# Side-chain replacements in an antibody Fv against a Megasphaera crAss001_48 related protein

Target, a crAss001_48 related protein from Megasphaera: MKDYIYRMMDERKDLATKAYALANFLSNTPIVLNDTEKYLMHEQLEIMNRYIDILDARIDNALLKEQKEDEK

Starting Fv, numbered sequentially along each chain: VH: QVQLVQSGAEVKKPGESVKVSCKASGYAFTYFSIHWVRQAPGQGLEWMGWIRPDYGSTQYNEKFKGRVTITADKSTSTAYMELSSLRSEDTAVYYCARYFWPLDYWGQGTTVTVSS VL: DIQMTQSPSSLSASVGDRVTITCKASQNISDYLAWYQQKPGKAPKLLISSADDLQSGVPSRFSGSGSGTDFTLTISSLQPEDFATYFCQQDLSRRATFGQGTKVEIK

Folding the sequences together gives this model.
């Protein structure tokens, strides 16, 4: 498996860990957040999740490409 | 505390459809994908597909050839899996599970029995 | 798809025994492997993520090891409540694939 695929997996894992921590904070924090804080943190989480989805799709595509190369 | 509660058992005839619900609580539903996995009696686990509730993107196992549809309702924090054109080999326990590296919380399962 | 092969399919052991279950992936999956425990009539329970990361609330007698294609779940001292079927799962792709399972029976 090519090195850039491993780097995408590592990047995805790091980003997902941070997104989970943010989601958990927003769901369970006893701290009262003002409306601006809530909005910006929810927007940040949405962007992080979309980025994770793109990385997942890139990883899936890369694995499929390697599989086809091995079958030839 | 994260909890996934599924709808009750179903008995169906071949050719019918079934729709199983999975209600999530204790976390931000829209930010985590929900996977559906089934287990036939005495068999292993078979992945069916997933949905990301925030924007509705899905991926399905091609084995089901378009018979499976996964949806989510953000307002009720509920995911749904519908399996159409049921066959006897679709008799199984159907699970929903939250994905976070990997499937960290599972519903209790819904038994679907398909018999003529 | 990435195929996952477990061995053994079943085993019988006494309380206090060290139990080892292996899982082999059809391609390099780095450390993207999870282990699940399933008791009869119950949903699977996540034990280990990332090959060796023990989930919160899981007893320390459970451990995982491996990277690449060969992975191991170890129970250092088998307890009566460990009677169950154990599954490995690759987590490299969200198109999840599972091992066929290993049934652990207590003598």
């Amino acid at each position: 498996m090519k090195d850039y695929i491993y780097r995408m997996m590592d990047e995805r894992k790091d980003l997902a860990t941070k997104a989970y921590a943010l989601a958990n904070f927003l769901s369970n924090t006893p701290i009262v957040l003002n409306d601006t804080e809530k909005y910006l943190m929810h927007e940040q989480l949405e962007i992080m999740n979309r980025y994770i989805d793109i990385l997942d799709a890139r990883i899936d595509n890369a694995l499929l490409k390697e599989q086809k190369e091995d079958e030839k | 505390q994260v909890q996934l509660v599924q709808s009750g058992a179903e008995v169906k005839k071949p050719g019918e459809s079934v729709k199983v619900s999975c209600k999530a609580s204790g976390y931000a539903f829209t930010y985590f994908s929900i996977h559906w996995v089934r287990q036939a009696p005495g068999q292993g686990l078979e992945w069916m597909g997933w949905i990301r509730p925030d924007y509705g993107s899905t991926q399905y196992n091609e084995k089901f050839k378009g018979r499976v549809t996964i949806t989510a309702d953000k307002s009720t924090s509920t995911a749904y899996m519908e399996l159409s054109s049921l066959r006897s080999e679709d008799t199984a326990v159907y699970y929903c599970a939250r994905y976070f590296w990997p499937l960290d919380y599972w519903g209790q399962g819904t038994t679907v029995t398909v018999s003529s | 798809d990435i195929q996952m092969t477990q061995s053994p399919s079943s085993l019988s052991a006494s309380v206090g025994d060290r139990v080892t279950i292996t899982c082999k992936a059809s391609q390099n999956i780095s450390d993207y492997l999870a282990w699940y425990q399933q008791k009869p009539g119950k949903a699977p329970k996540l034990l280990i993520s990332s090959a060796d990361d023990l989930q919160s609330g899981v007893p320390s007698r459970f451990s995982g090891s491996g990277s690449g294609t060969d992975f191991t779940l170890t129970i250092s001292s088998l307890q009566p409540e460990d009677f169950a079927t154990y599954f490995c799962q690759q987590d490299l792709s969200r198109r999840a694939t599972f091992g066929q399972g290993t049934k652990v029976e207590i003598k």

All structures and outcomes below came from computational prediction rather than measurement and may not reflect real binding.

## VL Asp31Pro and Tyr32Gly

The predicted effect of VL Asp31Pro with Tyr32Gly, judged against the starting design, was a reduction in binding. In CDR-L1, Asp31 had formed a salt bridge with target Lys13, while Tyr32 lay against target Met9 and Lys13 and hydrogen-bonded to the Met9 backbone. The variant could not be placed reliably on the target. Losing the charge, the ring or the loop's shape could each have been responsible, and the starting design was kept.

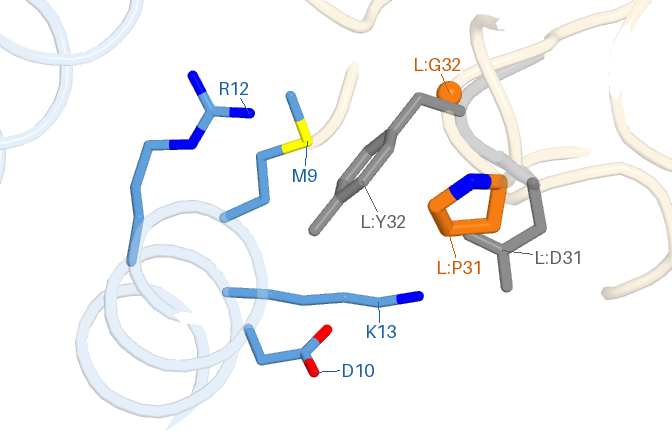
VL Asp31Pro and Tyr32Gly laid onto the earlier pose near target Met9 and Lys13, with old side chains gray, new ones orange and target residues blue. Dashes in these pictures mark polar contacts in a single prediction; the text counts only contacts that most of the models share.

## VH Tyr55Arg and Tyr99Ser

After VH Tyr55Arg and Tyr99Ser, the Fv was expected to hold the target about as tightly as the starting design. Tyr55, in CDR-H2, had rested on target Arg50 and Asp53 and hydrogen-bonded to the latter, whereas arginine merely brought a like charge near Arg50. VH position 99 made no stable contact either way. VL also lost hydrogen bonds to target Arg12, Lys13 and Asp60, so the contacts did not explain the neutral result. Neither replacement was retained.

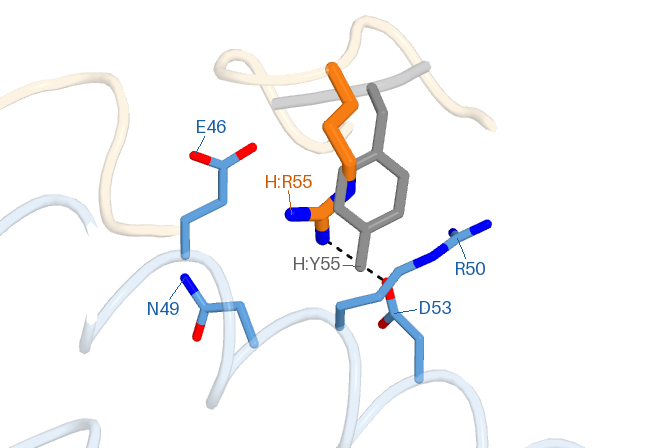
VH Tyr55Arg beside target Glu46, Arg50 and Asp53.

## VL Ala96Phe

VL Ala96Phe was predicted to bind more tightly than the starting design. Neither side chain at this CDR-L3 position touched the target consistently. Elsewhere, VH Tyr31 reached target Leu26, VH Tyr55 shifted its packing from target Asp53 to Glu46, and VL Asn28 met target Met1, while VL Ser30 and Ser50 lost contacts. The larger ring may have acted indirectly by adjusting the neighboring loops. This variant became the best design so far.

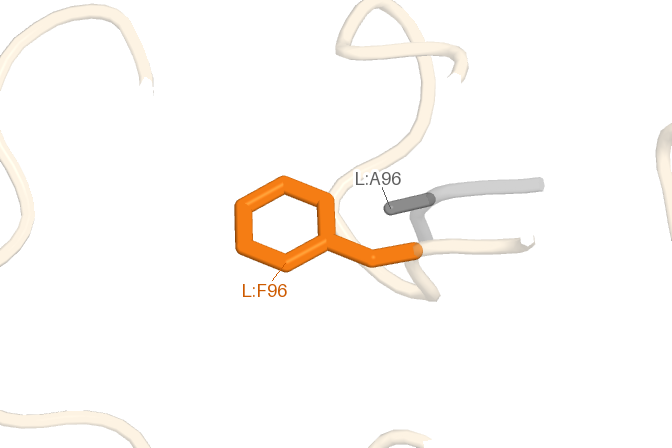
VL Ala96Phe, with no target residue close enough to be drawn.

## VH Phe100Tyr

With VH Phe100Tyr, modelled binding stayed about level with the best design so far. In CDR-H3, Phe100 had covered target Ala16 and Tyr20. Tyrosine kept only the Tyr20 contact, and VH Trp101 gained one with target Lys13. The added hydroxyl found no partner, suggesting that the ring did the useful work. Phenylalanine was kept.

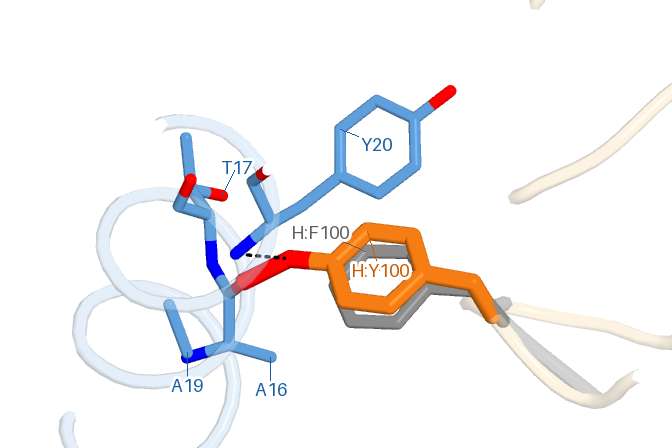
VH Phe100Tyr near target Ala16 and Tyr20.

## VH Arg52Asn and VL Tyr32Lys

Modelling VH Arg52Asn with VL Tyr32Lys suggested far poorer binding than the best design so far. VH Arg52 had lain against target Asn49 and formed a salt bridge with Asp53, which the shorter, neutral asparagine could not reproduce. The VL lysine replaced the ring on target Met9 with a positive charge in the vicinity of target Arg12 and Lys13. No dependable pose emerged, either change could have been the cause, and both were discarded.

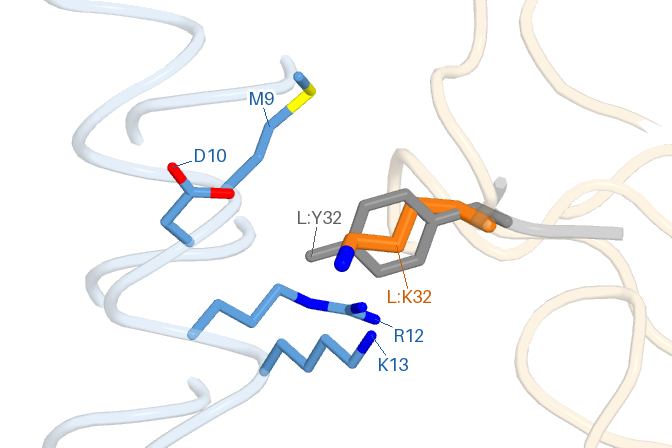
VL Tyr32Lys near target Met9, Arg12 and Lys13.

## VH Phe29Ile and Tyr99Phe

Introducing VH Phe29Ile and Tyr99Phe gave a predicted improvement over the best design so far. Neither position, in CDR-H1 and CDR-H3 respectively, engaged the target steadily before or after. However, VH Trp101 reached target Ile52, VH Tyr55 hydrogen-bonded to the target Asn49 backbone, and VL Arg94 gained a salt bridge with target Asp53, while VL Leu92 left target Ile59. The pair may have repositioned the loops and was carried forward together.

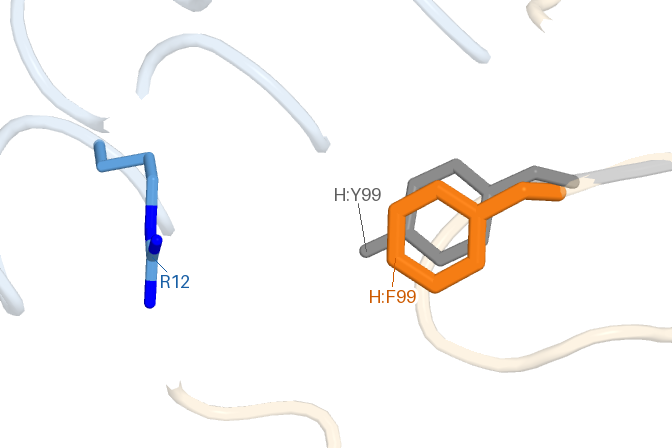
VH Tyr99Phe with target Arg12.

## VH Trp101Met

The computed effect of VH Trp101Met, relative to the best design so far, was weaker binding. Tryptophan had spanned target Arg12, Ala16, Ile52 and Asp56, whereas methionine touched only Lys13 and Ala16. VH Tyr55 also lost its bond to the target Asn49 backbone, although VL Leu92 regained target Ile59. In this background, the flexible chain apparently could not replace the broad indole ring, and tryptophan was kept.

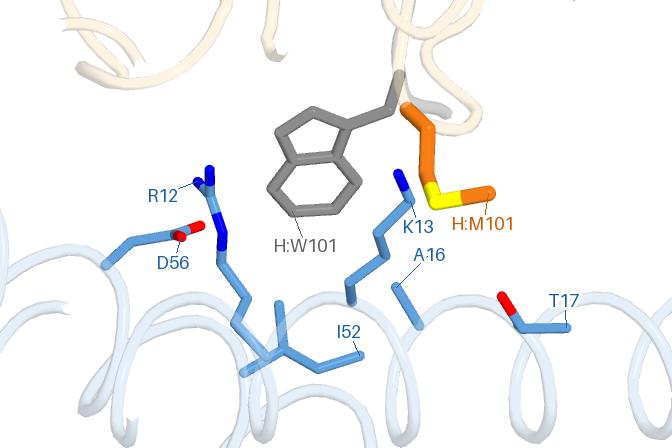
VH Trp101Met among target Arg12, Lys13, Ala16, Ile52 and Asp56.

## VH Asp54Asn and Trp101Phe

After VH Asp54Asn and Trp101Phe, the Fv was predicted to hold the target much more loosely than the best design so far. Asparagine removed a like charge near target Glu46 and only grazed that residue. Phenylalanine retained target Arg12 and Ala16 but fell short of Ile52 and Asp56, and VH Tyr55 lost its bonds to the target backbone. The smaller ring was a plausible cause, though it was not tested alone. The pair was dropped.

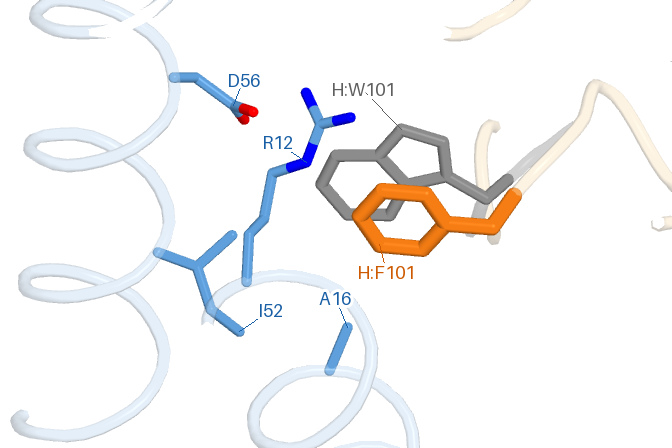
VH Trp101Phe with target Arg12, Ala16, Ile52 and Asp56.

## VH Tyr31Ala and Asp104Glu

The variant with VH Tyr31Ala and Asp104Glu was predicted to be on par with the best design so far. Alanine gave up the tyrosine's packing against target Ala23, Leu26, His42 and Leu45 but kept the backbone hydrogen bond to target Asn49. In CDR-H3, the longer glutamate lay against and hydrogen-bonded to target Tyr20, which aspartate had hardly reached. Gain and loss may have cancelled, and neither replacement was adopted.

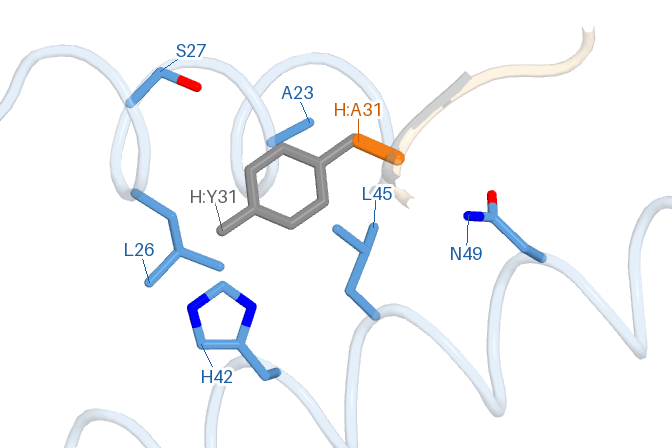
VH Tyr31Ala facing target Ala23, Leu26, His42, Leu45 and Asn49.

## VL Tyr32Phe and Asp91Asn

When VL Tyr32Phe and Asp91Asn were introduced, modelled binding weakened relative to the best design so far. Without the hydroxyl, VL position 32 lost its bond to the target Met9 backbone and only brushed Met9 and Arg12. VL position 91 remained marginally in contact with target Arg12 but lost its complementary charge. Either loss may have outweighed a new hydrogen bond between VH Arg52 and target Asn49. Both original residues were kept.

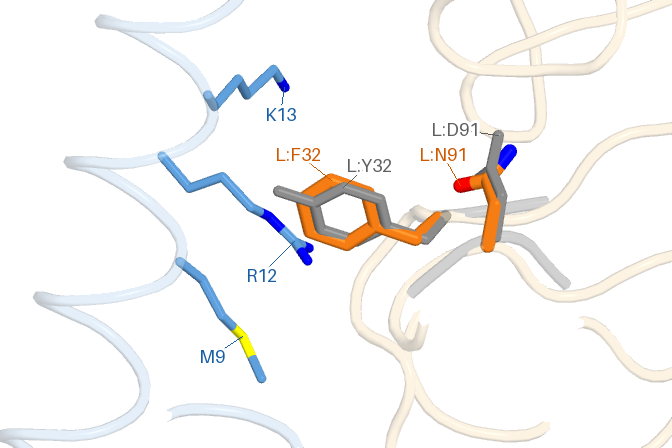
VL Tyr32Phe and Asp91Asn near target Met9, Arg12 and Lys13.

## VH Arg52Tyr

Predictions for VH Arg52Tyr pointed to far poorer binding than the best design so far. The variant had no reliable pose, and a neutral ring could not supply the arginine's salt bridge to target Asp53. Because this replacement was made alone, it showed the importance of VH Arg52 in the model, probably through its charge and reach. Arginine was retained.

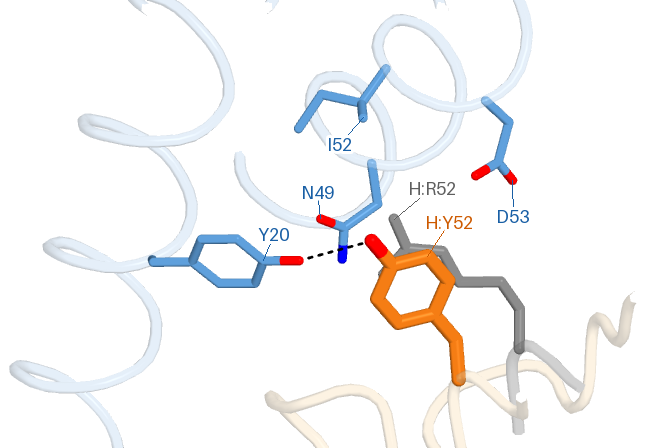
VH Arg52Tyr near target Asn49, Ile52 and Asp53.

## VH Tyr55Arg and VL Asp31Ser

Combining VH Tyr55Arg with VL Asp31Ser produced a large predicted decline from the best design so far. VH Tyr55 had lain against target Glu46 and Arg50, with hydrogen bonds to Asp53 and the Asn49 and Arg50 backbone, while VL Asp31 had paired with target Lys13. The variant's placement was uncertain. Since VH Tyr55Arg had been tolerated in an earlier step, suspicion fell on the lost salt bridge, although the background also differed. Both were discarded.

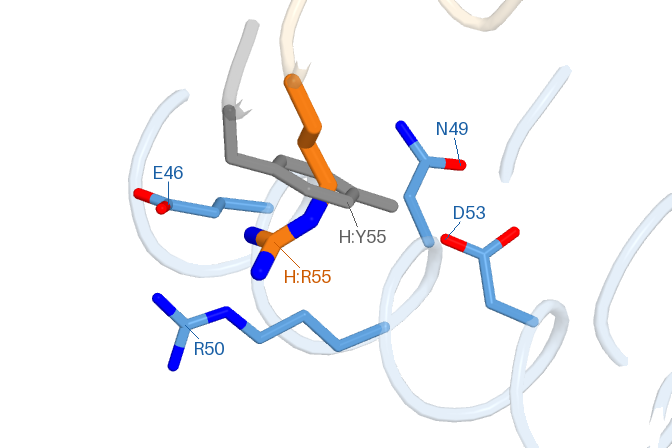
VH Tyr55Arg with target Glu46, Asn49, Arg50 and Asp53.

## VH Asp54Ser and VL Arg95Pro

The expected effect of VH Asp54Ser with VL Arg95Pro was an improvement on the best design so far. Serine removed the like charge near target Glu46, while VL position 95 remained without steady contact. VH Trp50 gained packing with target Asp53, VL Ser93 with target Asp60, and VL Tyr32 hydrogen-bonded to target Arg12, although VH Arg52 and Tyr55 shed some contacts. Relieved repulsion or a stiffer CDR-L3 may have helped, but removing the same charge had not rescued the variant with VH Trp101Phe. Both replacements were carried forward.

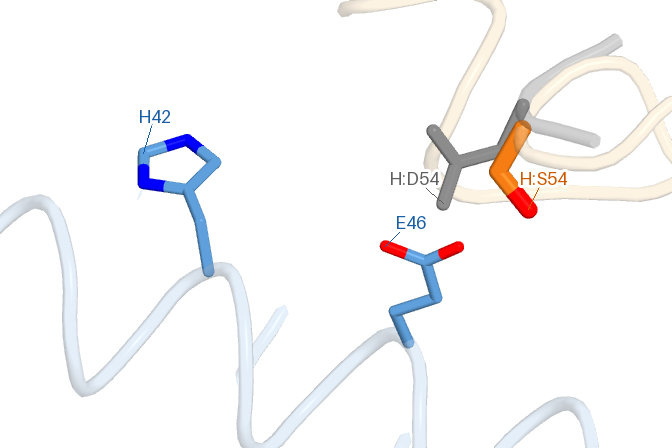
VH Asp54Ser near target His42 and Glu46.

## VH Phe100Tyr and Trp101Met

After VH Phe100Tyr and Trp101Met, the Fv was predicted to bind about as tightly as the best design so far. Tyrosine lay against target Ala19 and Tyr20, and methionine kept target Ala16 but lost Arg12 and Ile52. New VL contacts with target Lys13 and Ile59 may have compensated, despite losses at Arg12 and Asp60. The cost of methionine thus appeared to depend on context. The pair was not adopted.

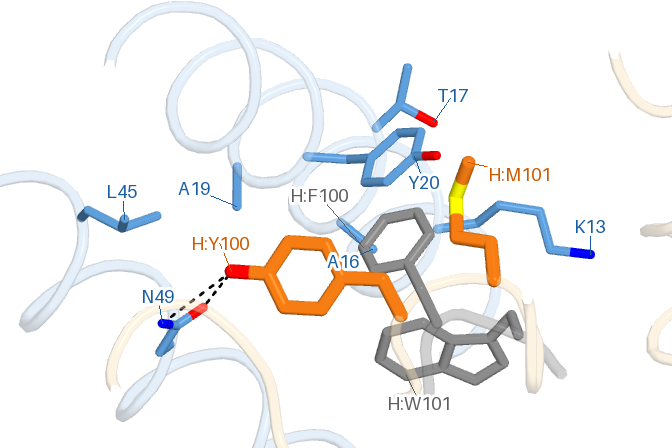
VH Phe100Tyr and Trp101Met near target Ala16, Ala19 and Tyr20.

## VH Ser57Gly

With VH Ser57Gly, computed binding remained about the same as for the best design so far. Neither residue at this CDR-H2 position held a target contact, and added packing between VH Tyr55 and target Asp53 brought no evident benefit. Serine was kept.

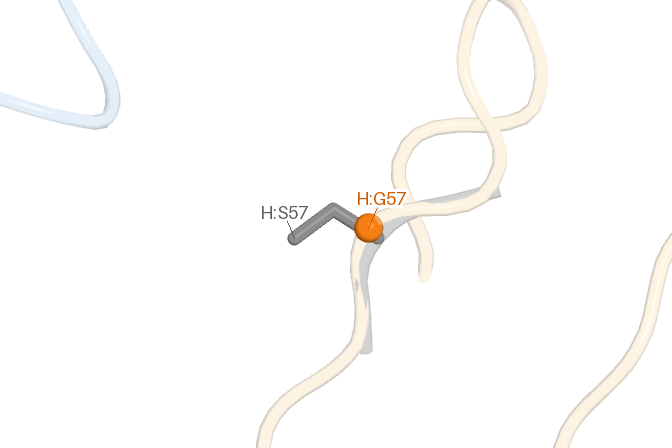
VH Ser57Gly, with no target residue near enough to be shown.

## VH Tyr31Leu and VL Asn28Asp

Modelling VH Tyr31Leu with VL Asn28Asp suggested poorer binding than the best design so far. Leucine retained target Ala23 and Leu45 but lost Leu26, His42 and the backbone hydrogen bond to Asn49. VL Asp28 preserved the asparagine's contacts with target Met1 and Tyr6. The bond to target Asn49, which alanine had kept, may have mattered, though the new VL charge could also have contributed. Neither replacement was retained.

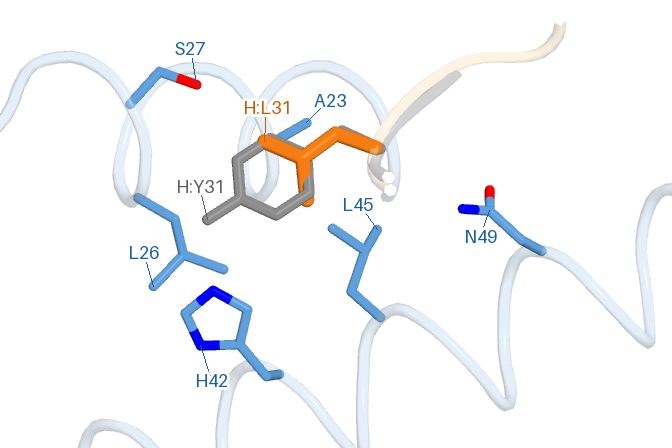
VH Tyr31Leu near target Ala23, Leu26, His42, Leu45 and Asn49.

## Resulting design

The best design overall carried VH Phe29Ile, Asp54Ser and Tyr99Phe with VL Arg95Pro and Ala96Phe. It was predicted to bind far better than the starting Fv, with a confidently modelled interface.

Final sequence: VH: QVQLVQSGAEVKKPGESVKVSCKASGYAITYFSIHWVRQAPGQGLEWMGWIRPSYGSTQYNEKFKGRVTITADKSTSTAYMELSSLRSEDTAVYYCARFFWPLDYWGQGTTVTVSS VL: DIQMTQSPSSLSASVGDRVTITCKASQNISDYLAWYQQKPGKAPKLLISSADDLQSGVPSRFSGSGSGTDFTLTISSLQPEDFATYFCQQDLSRPFTFGQGTKVEIK

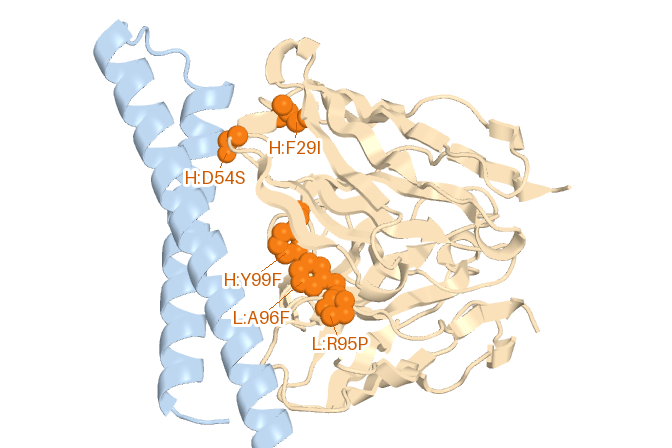
The final complex, with the target pale blue, the Fv pale orange and side chains that differ from the start as orange spheres.

## What the predictions favored

On this largely helical surface, the predictions favored complementary charges: most clearly VH Arg52 against target Asp53, and probably VL Asp31 against target Lys13. VL Arg94 also paired with target Asp56 but was never varied. A small neutral residue at VH position 54, near target Glu46, was part of one improvement.

Aromatic side chains carried much of the packing. The models favored tryptophan at VH position 101 across target Arg12, Ala16 and Ile52, either phenylalanine or tyrosine at VH position 100 on target Tyr20, and tyrosine at VL position 32 by target Met9 and Arg12. VH Tyr31 and Tyr55 contributed packing and hydrogen bonds, although each was replaceable in one pairing.

Changes to avoid were replacing VH Arg52, VL Asp31 or VL Tyr32 and, in most contexts, shrinking VH Trp101, with the VL evidence coming only from paired replacements. The predicted gains came from leaving these contacts in place and altering positions with little or no hold on the target.